# Side-chain changes in a minibinder against a Eubacteriales mobilization protein

The target was a mobilization protein from Eubacteriales, or possibly one domain of it: MANTIIYLQKHDIDNKTSLESAYAASYMQQQKAQDQVTNLSLQLKDLNQQIHYTGQYLSNKKTYTAFFNSKNKGLYRKNHASEIQAYETARDWLKQNLSEETIPSLKKLYEKKSSLQLSLNAFKYVLSDCKSQVHELDVVRQNVDSILNHQTPEYFKTSEQVL

The starting design was a 72-residue minibinder: MSFEIDEEEIFASLSPEDRKIFEAFEEALDALVARYRKARAENDPAEAMEVLAELQQHHEQLEPFLARLSSR

Folding the sequences together gives this model.
């Protein structure tokens, strides 16, 4: 109970209505921050896939060109199976997932990744703080409700229930 | 040319002009986080909510920002 009183004083909360308003505001802020973290995390996941397959395409292109021009494609594929499969998988993924645009450079993709990561880190910091604040307010709310319910004697409760 | 996954090497390759643009983008984010910390320390939930909205506005500038990097 002392920690509850200290919290209420620190945050200038002096009635039940103000406490409920502070909880509702903190909960709304948490939801907004969470929505942004979720959205940015999905964008970063998609970007990481694009970086991976663009890298695989570019790094194995020389080997694939040699395979395509080879006199014995079967032997060449046997000797370079992993490189050829990595190129073909990446080419197919890029064809399916890059609409009408050309393949962006890895430099541009990493610039976007770094920018997304900076934004995501900022929203994660805010979200982490919002979660802590909502938790603290929820504990305070429960403690205040417990204090208020302690003021209602059981025999008064039983009499009302008969009615 | 074979690209390796080394983000620091990619950033080291930026021109001085592009690096200034990127640093300004990062500095604006850092300033918003500092404003959020101040709003929390001062128990100012209206300011904390405003900072969150400004973080979203800053993120909405990502594609215009990336276009400036590529147009130098």
């Amino acid at each position: 109970m002392a920690n509850t009183i200290i919290y209420l004083q620190k945050h200038d909360i002096d009635n039940k209505t103000s406490l409920e308003s502070a909880y509702a505001a903190s909960y709304m802020q948490q939801q907004k921050a969470q929505d942004q973290v979720t959205n940015l995390s999905l964008q970063l996941k998609d970007l990481n896939q694009q970086i991976h397959y663009t890298g695989q395409y570019l790094s194995n292109k020389k080997t694939y060109t040699a395979f395509f021009n080879s006199k014995n494609k079967g032997l060449y594929r046997k000797n370079h199976a992993s490189e050829i499969q990595a190129y073909e998988t990446a080419r197919d993924w890029l064809k399916q997932n890059l609409s009408e645009e050309t393949i962006p450079s890895l430099k541009k993709l990493y610039e976007k990744k770094s920018s997304l990561q900076l934004s995501l880190n900022a929203f994660k910091y805010v979200l982490s703080d919002c979660k802590s604040q909502v938790h603290e307010l929820d504990v305070v709310r429960q403690n205040v409700d417990s204090i208020l319910n302690h003021q209602t004697p059981e025999y008064f409760k039983t009499s009302e229930q008969v009615l | 040319m074979s690209f390796e996954i080394d983000e620091e090497e990619i950033f080291a390759s930026l021109s001085p002009e592009d690096r200034k643009i990127f640093e300004a983008f990062e500095e604006a984010l850092d300033a918003l986080v500092a404003r959020y910390r101040k709003a929390r320390a001062e128990n100012d939930p209206a300011e904390a909510m405003e900072v969150l909205a400004e973080l979203q506005q800053h993120h909405e500038q990502l594609e215009p920002f990336l276009a400036r990097l590529s147009s130098r």

All structures and binding effects described here were predicted by a model, and none was measured.

The site was long and mostly helical. The binder's N-terminal loop and first helix lay against target Leu58 and the stretch from Leu106 to Ser114. Its second helix followed the target from Ser114 to Gln133, and the next loop reached target His11. Its third helix ran back past target Gln29, Gln36 and Phe123 to Glu111 and Lys112. Each step substituted binder residues in the best design so far, called the baseline, and was judged against it.

## The edges of the site and the long helices

Step 1 changed phenylalanine 3 to leucine and left predicted binding about the same. In the N-terminal loop, Phe3 had rested on target Leu58 and Leu106, whereas leucine lay against target Gly55 and Ser59. Binder Ile5 took over the Leu106 contact, perhaps compensating. The starting design remained the baseline.

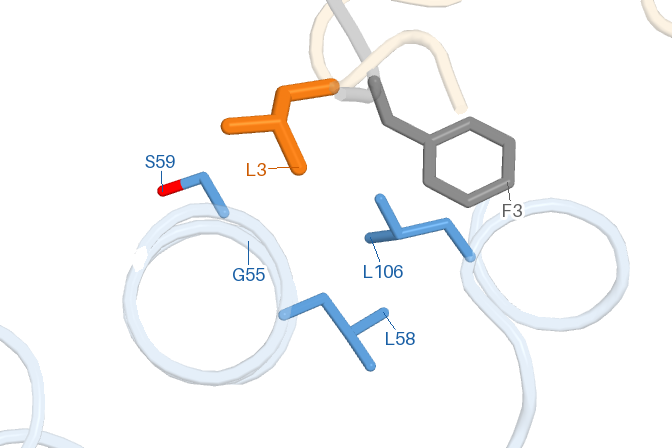
Phenylalanine 3 to leucine, with the old side chain gray, the new one orange, and target Gly55, Leu58, Ser59 and Leu106 blue. In every panel, a dashed line is a polar contact in that particular model; only those that persist from model to model count as bonds in the text.

Step 2 combined phenylalanine 65 to serine with leucine 69 to serine, and was predicted to diminish binding. Near the third helix's end, Phe65 had grazed target Ser115 and Leu69 had leaned on target Glu111. Neither serine kept a stable contact, probably being too short, and binder Glu63 lost its salt bridge to target Lys112.

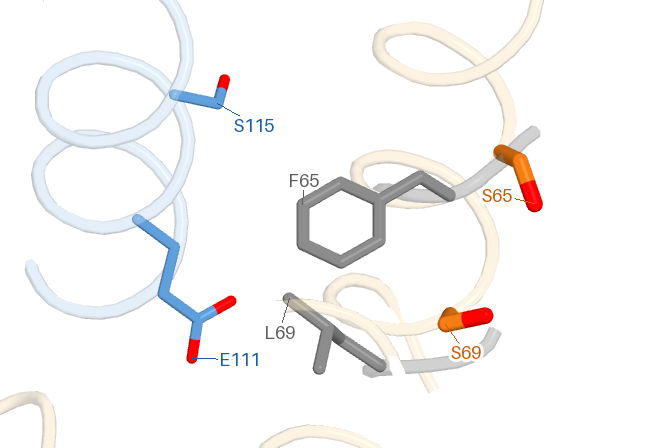
Leucine 69 to serine and phenylalanine 65 to serine, beside target Glu111 and Ser115.

In step 3, glutamate 26 to asparagine, arginine 40 to glutamine and asparagine 43 to valine made the design far less likely to bind, by the model. Glu26 had touched target Leu118, Arg40 had formed a salt bridge with target Asp129, and Asn43 had hydrogen-bonded to target His11. The variant could not be placed reliably, so the loss of those polar bonds was only a plausible cause.

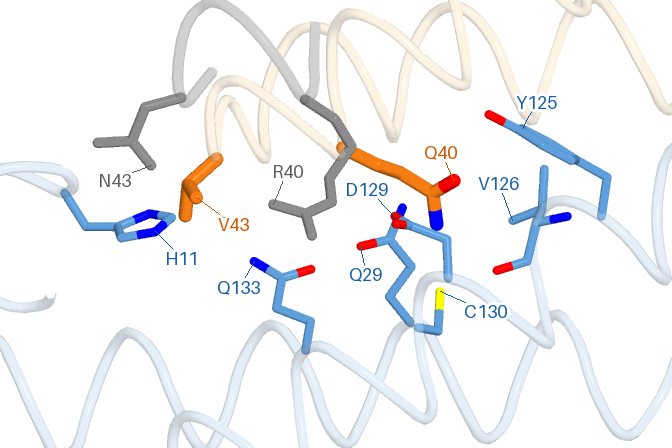
Arginine 40 to glutamine and asparagine 43 to valine, overlaid on the earlier pose near target His11, Asp129 and Gln133.

Step 4, leucine 62 to phenylalanine, was predicted to diminish binding. This third-helix leucine had fitted against target Ser115 and Leu116, but the ring met only Ser115. Binder Glu63 and Leu69 also lost their contacts with target Lys112 and Glu111, suggesting that the extra bulk unseated this stretch of helix.

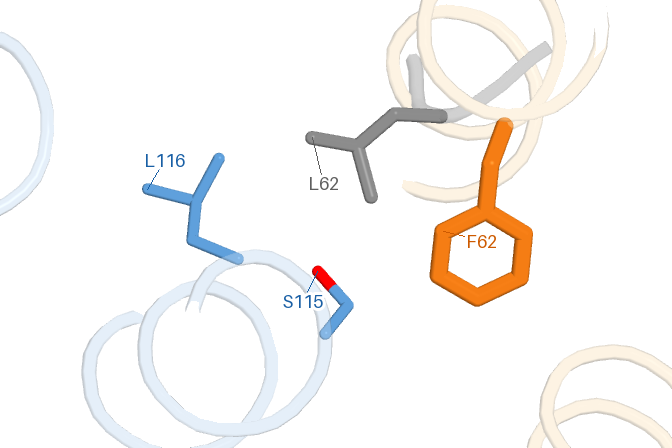
Leucine 62 to phenylalanine, with target Ser115 and Leu116.

Step 5 brought serine 13 to tyrosine, leucine 29 to isoleucine and asparagine 43 to threonine, and predicted binding fell sharply. Ser13 had brushed target Lys107, Leu29 had covered target Leu118 and Ser119, and Asn43 had bonded to target His11. No dependable arrangement emerged. Isoleucine and threonine branch close to the backbone and may have fitted poorly, but no substitution could be singled out.

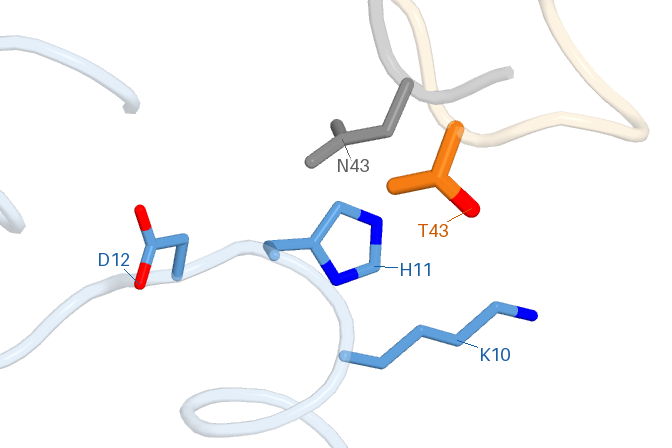
Asparagine 43 to threonine, near target Lys10, His11 and Asp12.

With isoleucine 10 to alanine and arginine 40 to asparagine, the step 6 design was much less likely to bind, by the model. Ile10, in the first helix, had sat against target Lys107 and Tyr110, while Arg40 had paired with target Asp129. The new position was uncertain, but removing nonpolar bulk and a charge may have loosened both ends of the interface.

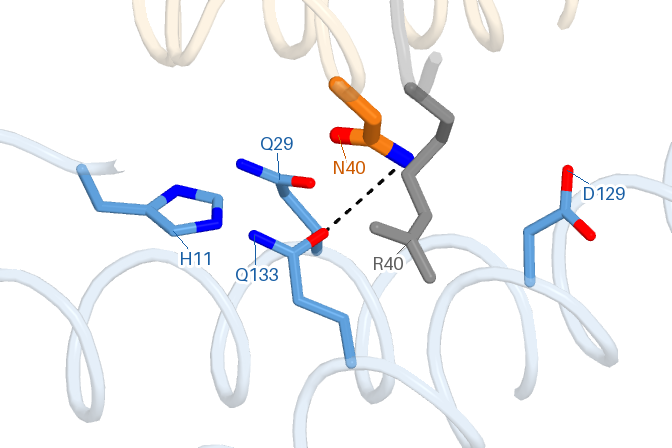
Arginine 40 to asparagine, with target His11, Gln29, Asp129 and Gln133.

Step 7, leucine 69 to valine, was predicted to diminish binding greatly. The shorter side chain hardly reached target Glu111, and binder Phe22 came away from target Leu118. Valine also suits helices less well, although the contacts did not explain why this cost more than the paired serines of step 2.

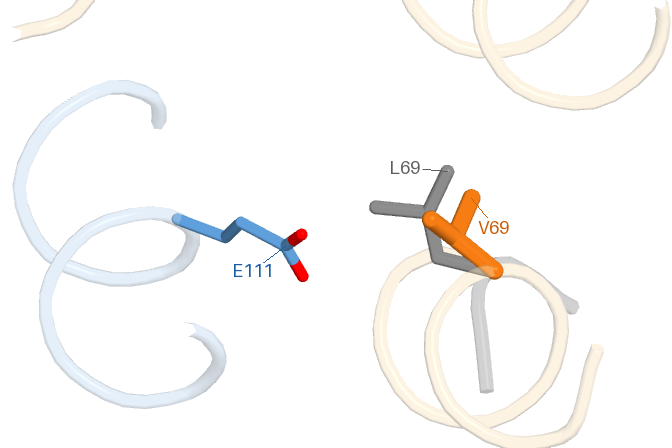
Leucine 69 to valine, next to target Glu111.

Step 8 joined glutamate 27 to glutamine, asparagine 43 to glycine and leucine 62 to phenylalanine, and the model found binding far less likely. Position 27 had no lasting contact before or after. Glycine gave up the hydrogen bonds to target His11, and Phe62 again missed target Leu116. The drop exceeded that from Phe62 alone, possibly because the loop had lost its anchor.

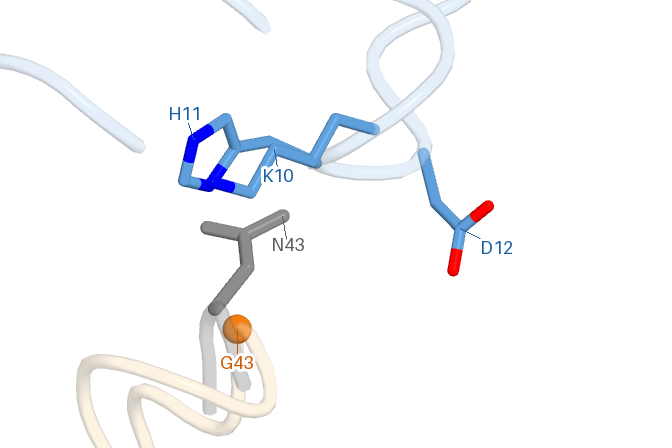
Asparagine 43 to glycine, beside target Lys10, His11 and Asp12.

In step 9, leucine 29 to asparagine, arginine 37 to histidine and leucine 66 to tyrosine were predicted to diminish binding severely. Leu29 had lain on target Leu118, Arg37 had hydrogen-bonded to target Tyr125, and Leu66 had met target Glu111 and Lys112. A polar asparagine facing Leu118 was a possible liability, but without a trustworthy complex the cause stayed open.

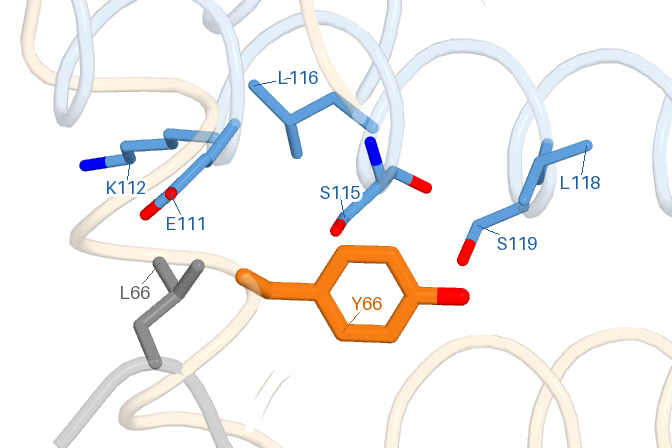
Leucine 66 to tyrosine, overlaid on the earlier pose near target Glu111, Lys112 and Ser115.

## Along the third helix

Step 10, leucine 52 to methionine, left the design about as likely to bind, by the model. Leucine had touched target Lys32, Ala33 and Phe123, while the flexible methionine kept Ala33 and reached target Gln29 and Val126. This looked like an even exchange of packing, and the starting design was still the baseline.

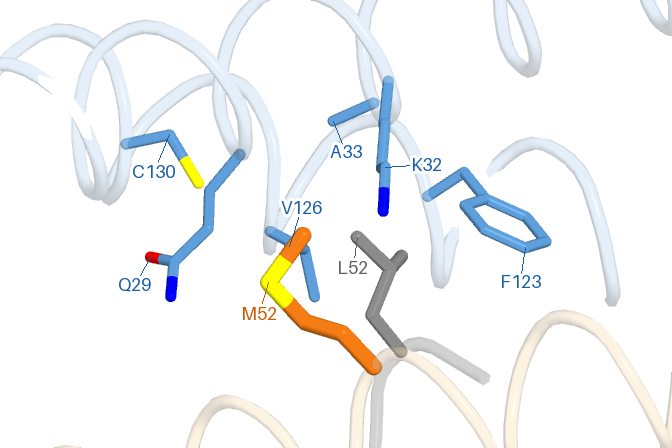
Leucine 52 to methionine, among target Gln29, Lys32, Ala33, Phe123 and Val126.

Step 11, leucine 66 to tryptophan, was predicted to boost binding. Tryptophan kept the contacts with target Glu111 and Lys112 and added Ser115. Its broad ring probably suited the carbon stems of those long, charged side chains. The whole binder also shifted, bringing Phe3 onto target Leu94, Lys95 and Glu101, while Ile10 left target Tyr110 and Phe22 left target Ser114 and Leu118. This design became the baseline.

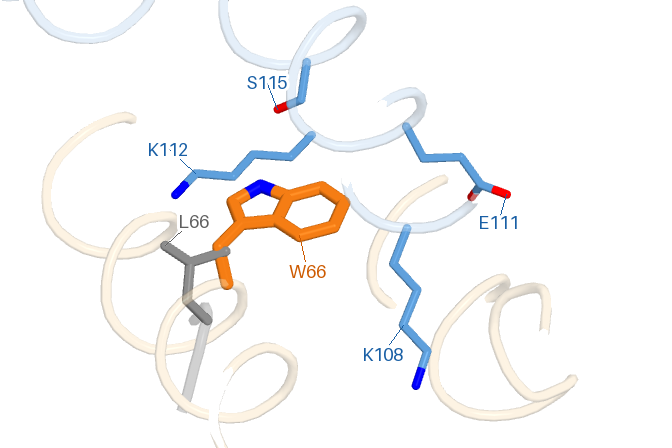
Leucine 66 to tryptophan, with the old binder overlaid on the new pose near target Lys108, Glu111, Lys112 and Ser115.

Step 12 changed serine 70 to asparagine, with little effect on predicted binding. Serine had skimmed target Glu100 and Pro104, and asparagine made similarly faint contact with target Pro104, Lys108, Leu109 and Lys112. The position seemed peripheral, and the substitution was not kept.

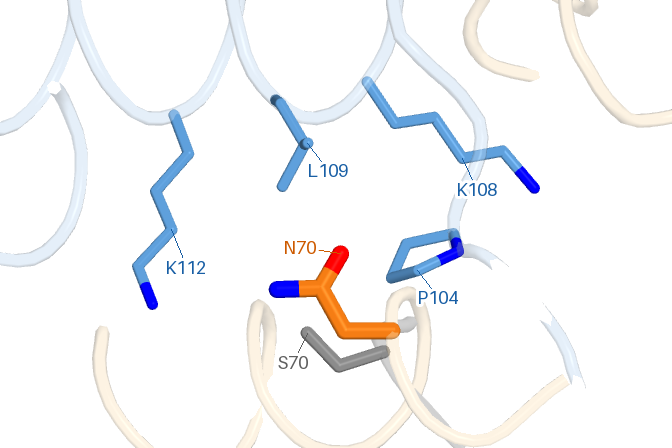
Serine 70 to asparagine, near target Pro104, Lys108, Leu109 and Lys112.

## Around target Glu111 and Asp129

In step 13, arginine 19 to alanine and arginine 40 to lysine made binding less likely, by the model. Alanine removed the second helix's salt bridge to target Glu111. Lysine preserved the bridge to target Asp129 and hydrogen-bonded to target Gln133, so the missing charge at position 19 was the likelier cause, though it was not tested alone.

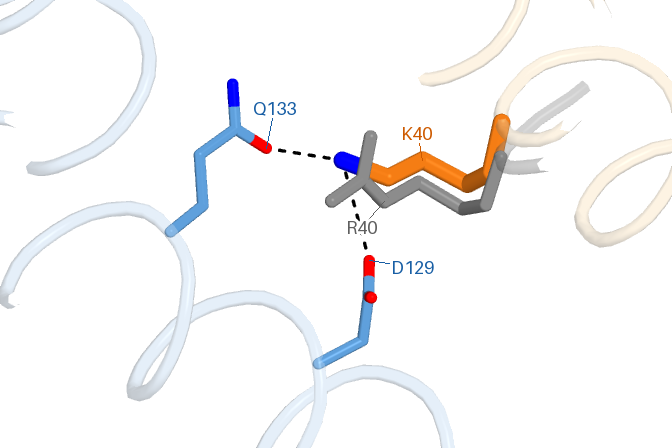
Arginine 40 to lysine, with target Asp129 and Gln133.

Step 14, tryptophan 66 to asparagine, was predicted to diminish binding greatly. The small polar side chain lost target Glu111 and only grazed Lys112 and Ser115. The binder moved, and its Phe3 surrendered the contacts gained in step 11. This supported the idea that the large ring helped set the binder's position.

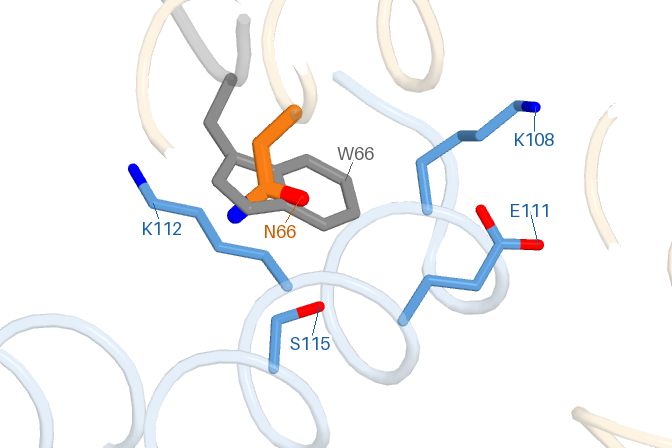
Tryptophan 66 to asparagine, beside target Lys108, Glu111, Lys112 and Ser115.

After tyrosine 36 to phenylalanine in step 15, the design was far less likely to bind, by the model. This second-helix tyrosine had nestled against target Tyr125, Val126 and Asp129, hydrogen-bonding to the aspartate. Without its hydroxyl, the ring lay against target Val126 and Cys130, and the binder shifted. A hydrogen-bonding group appeared to matter here.

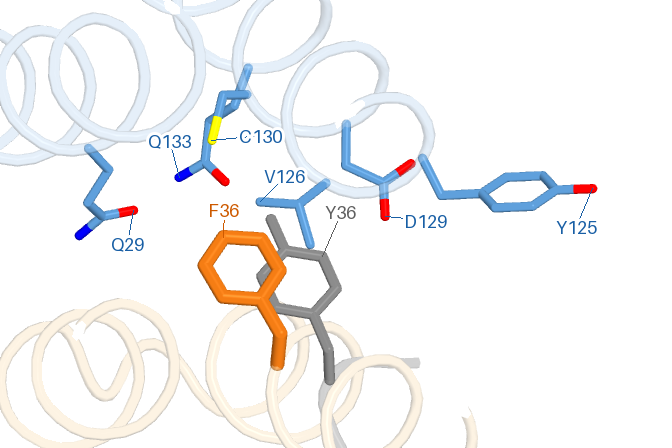
Tyrosine 36 to phenylalanine, among target Tyr125, Val126, Asp129 and Cys130.

Step 16 combined leucine 14 to phenylalanine, methionine 49 to tyrosine and leucine 62 to phenylalanine, and was predicted to diminish binding. Loop position 14 kept target Glu111 but lost Lys108, position 49 loosened its hold on target Gln29, and position 62 lost its faint contacts with target Ser115 and Ser119. The binder shifted again, suggesting that these larger rings together fitted poorly.

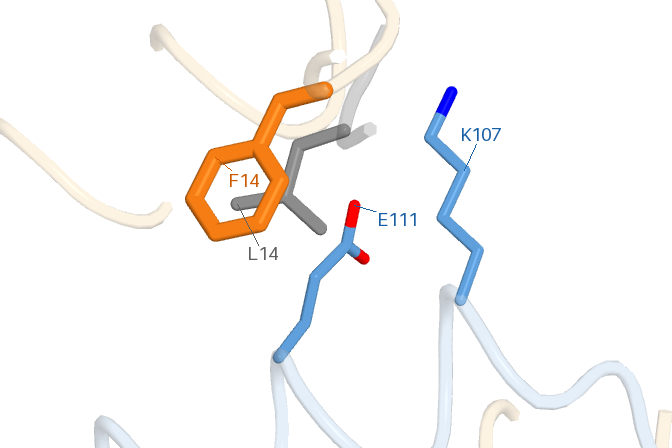
Leucine 14 to phenylalanine, with the old binder overlaid on the new pose near target Lys107 and Glu111.

## The N-terminal loop and the patch around target Phe123

In step 17, glutamate 4 to alanine and leucine 55 to lysine made binding far less likely, by the model. Glu4 had only brushed target Glu101 and Thr102, whereas Leu55 had pressed against target Phe123. The variant had no reliable placement, perhaps because burying a charge at this nonpolar contact was costly. The step 11 design remained the baseline.

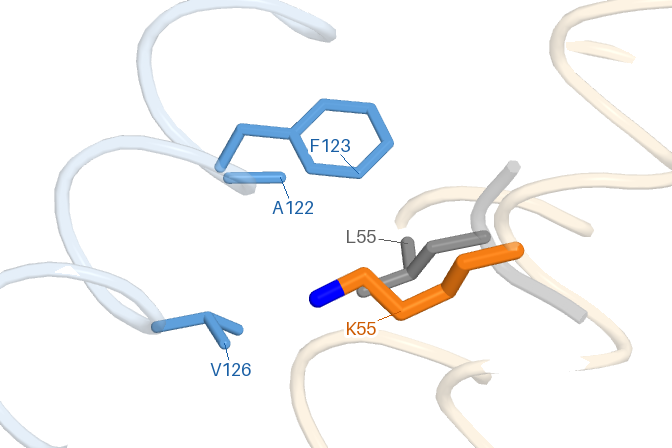
Leucine 55 to lysine, overlaid on the earlier pose near target Ala122, Phe123 and Val126.

In step 18, phenylalanine 3 to isoleucine and histidine 59 to lysine were predicted to boost binding. Ile3 kept target Ile103 and exchanged target Leu94, Lys95 and Glu101 for Tyr57. His59 had touched target Leu40 and hydrogen-bonded to target Gln43. Lysine instead bonded to target Gln36 and Asn39 while lying along Leu40 and Phe123. Its carbon stem and charged tip seemed suited to this mixed surface, though neither substitution was tested alone. Both entered the baseline.

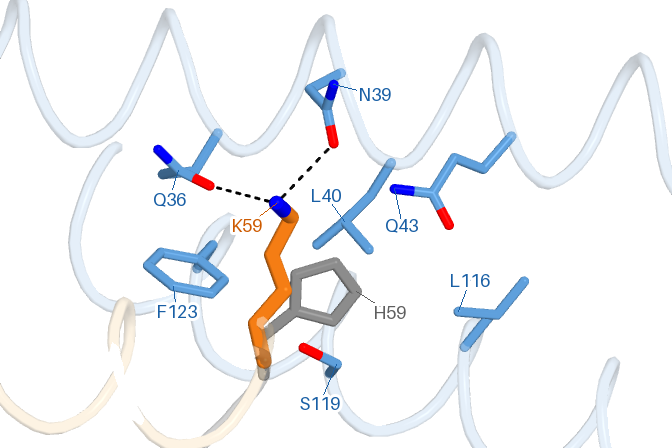
Histidine 59 to lysine, among target Gln36, Asn39, Leu40, Gln43 and Phe123.

Step 19 combined isoleucine 5 to valine, tyrosine 36 to histidine and glutamine 56 to isoleucine, making the design more likely to bind, by the model. Valine touched target Lys61 more lightly than isoleucine had. His36 retained the packing against target Tyr125, Val126 and Asp129, but hydrogen-bonded to Tyr125 instead of Asp129, consistent with a preference for a polar ring. Ile56 kept target Gln36 and Phe123 as neighbors, perhaps offering the latter a better nonpolar partner. The individual contributions were unresolved, and all three were carried forward.

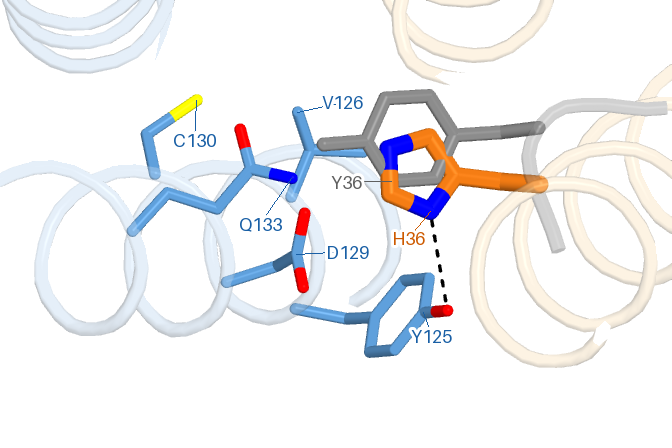
Tyrosine 36 to histidine, with target Tyr125, Val126 and Asp129.

## The interface as a whole

The step 19 design was the best overall: MSIEVDEEEIFASLSPEDRKIFEAFEEALDALVARHRKARAENDPAEAMEVLAELIQHKEQLEPFWARLSSR

It carried Ile3, Val5, His36, Ile56, Lys59 and Trp66, and was far more likely to bind than the starting design, by the model.

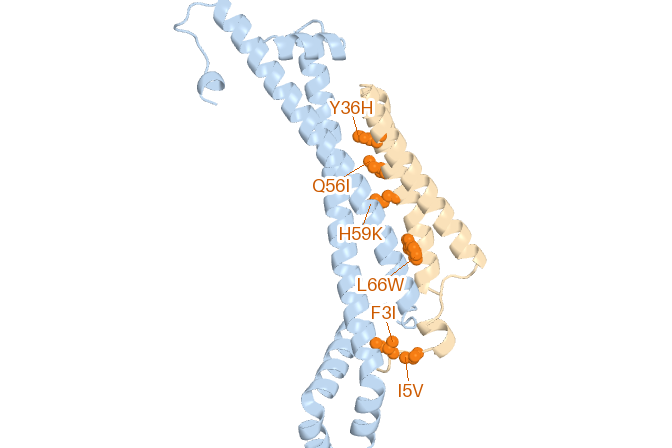
The final complex, with the target pale blue, the binder pale orange and the side chains that differ from the start as orange spheres.

The predictions favored a nonpolar center, with binder Leu29 and Val33 against target Leu118 and Ala122, and binder Leu52, Leu55 and Ile56 around target Phe123. Methionine was tolerated at position 52. Beside that center, lysine at binder position 59 reached the amides of target Gln36 and Asn39.

At one end, they favored tryptophan at binder position 66, which in the final complex also hydrogen-bonded to target Ser115, along with binder Arg19 opposite target Glu111. At the other, they favored a hydrogen-bonding ring at position 36 and, on less direct evidence, a positive charge at 40 facing target Asp129 and asparagine at 43.

Single substitutions argued against phenylalanine at binder positions 36 and 62, asparagine at 66 and valine at 69. More tentatively, the combined steps suggested that predicted binding suffered when salt bridges were removed or polar side chains replaced binder Leu29 or Leu55.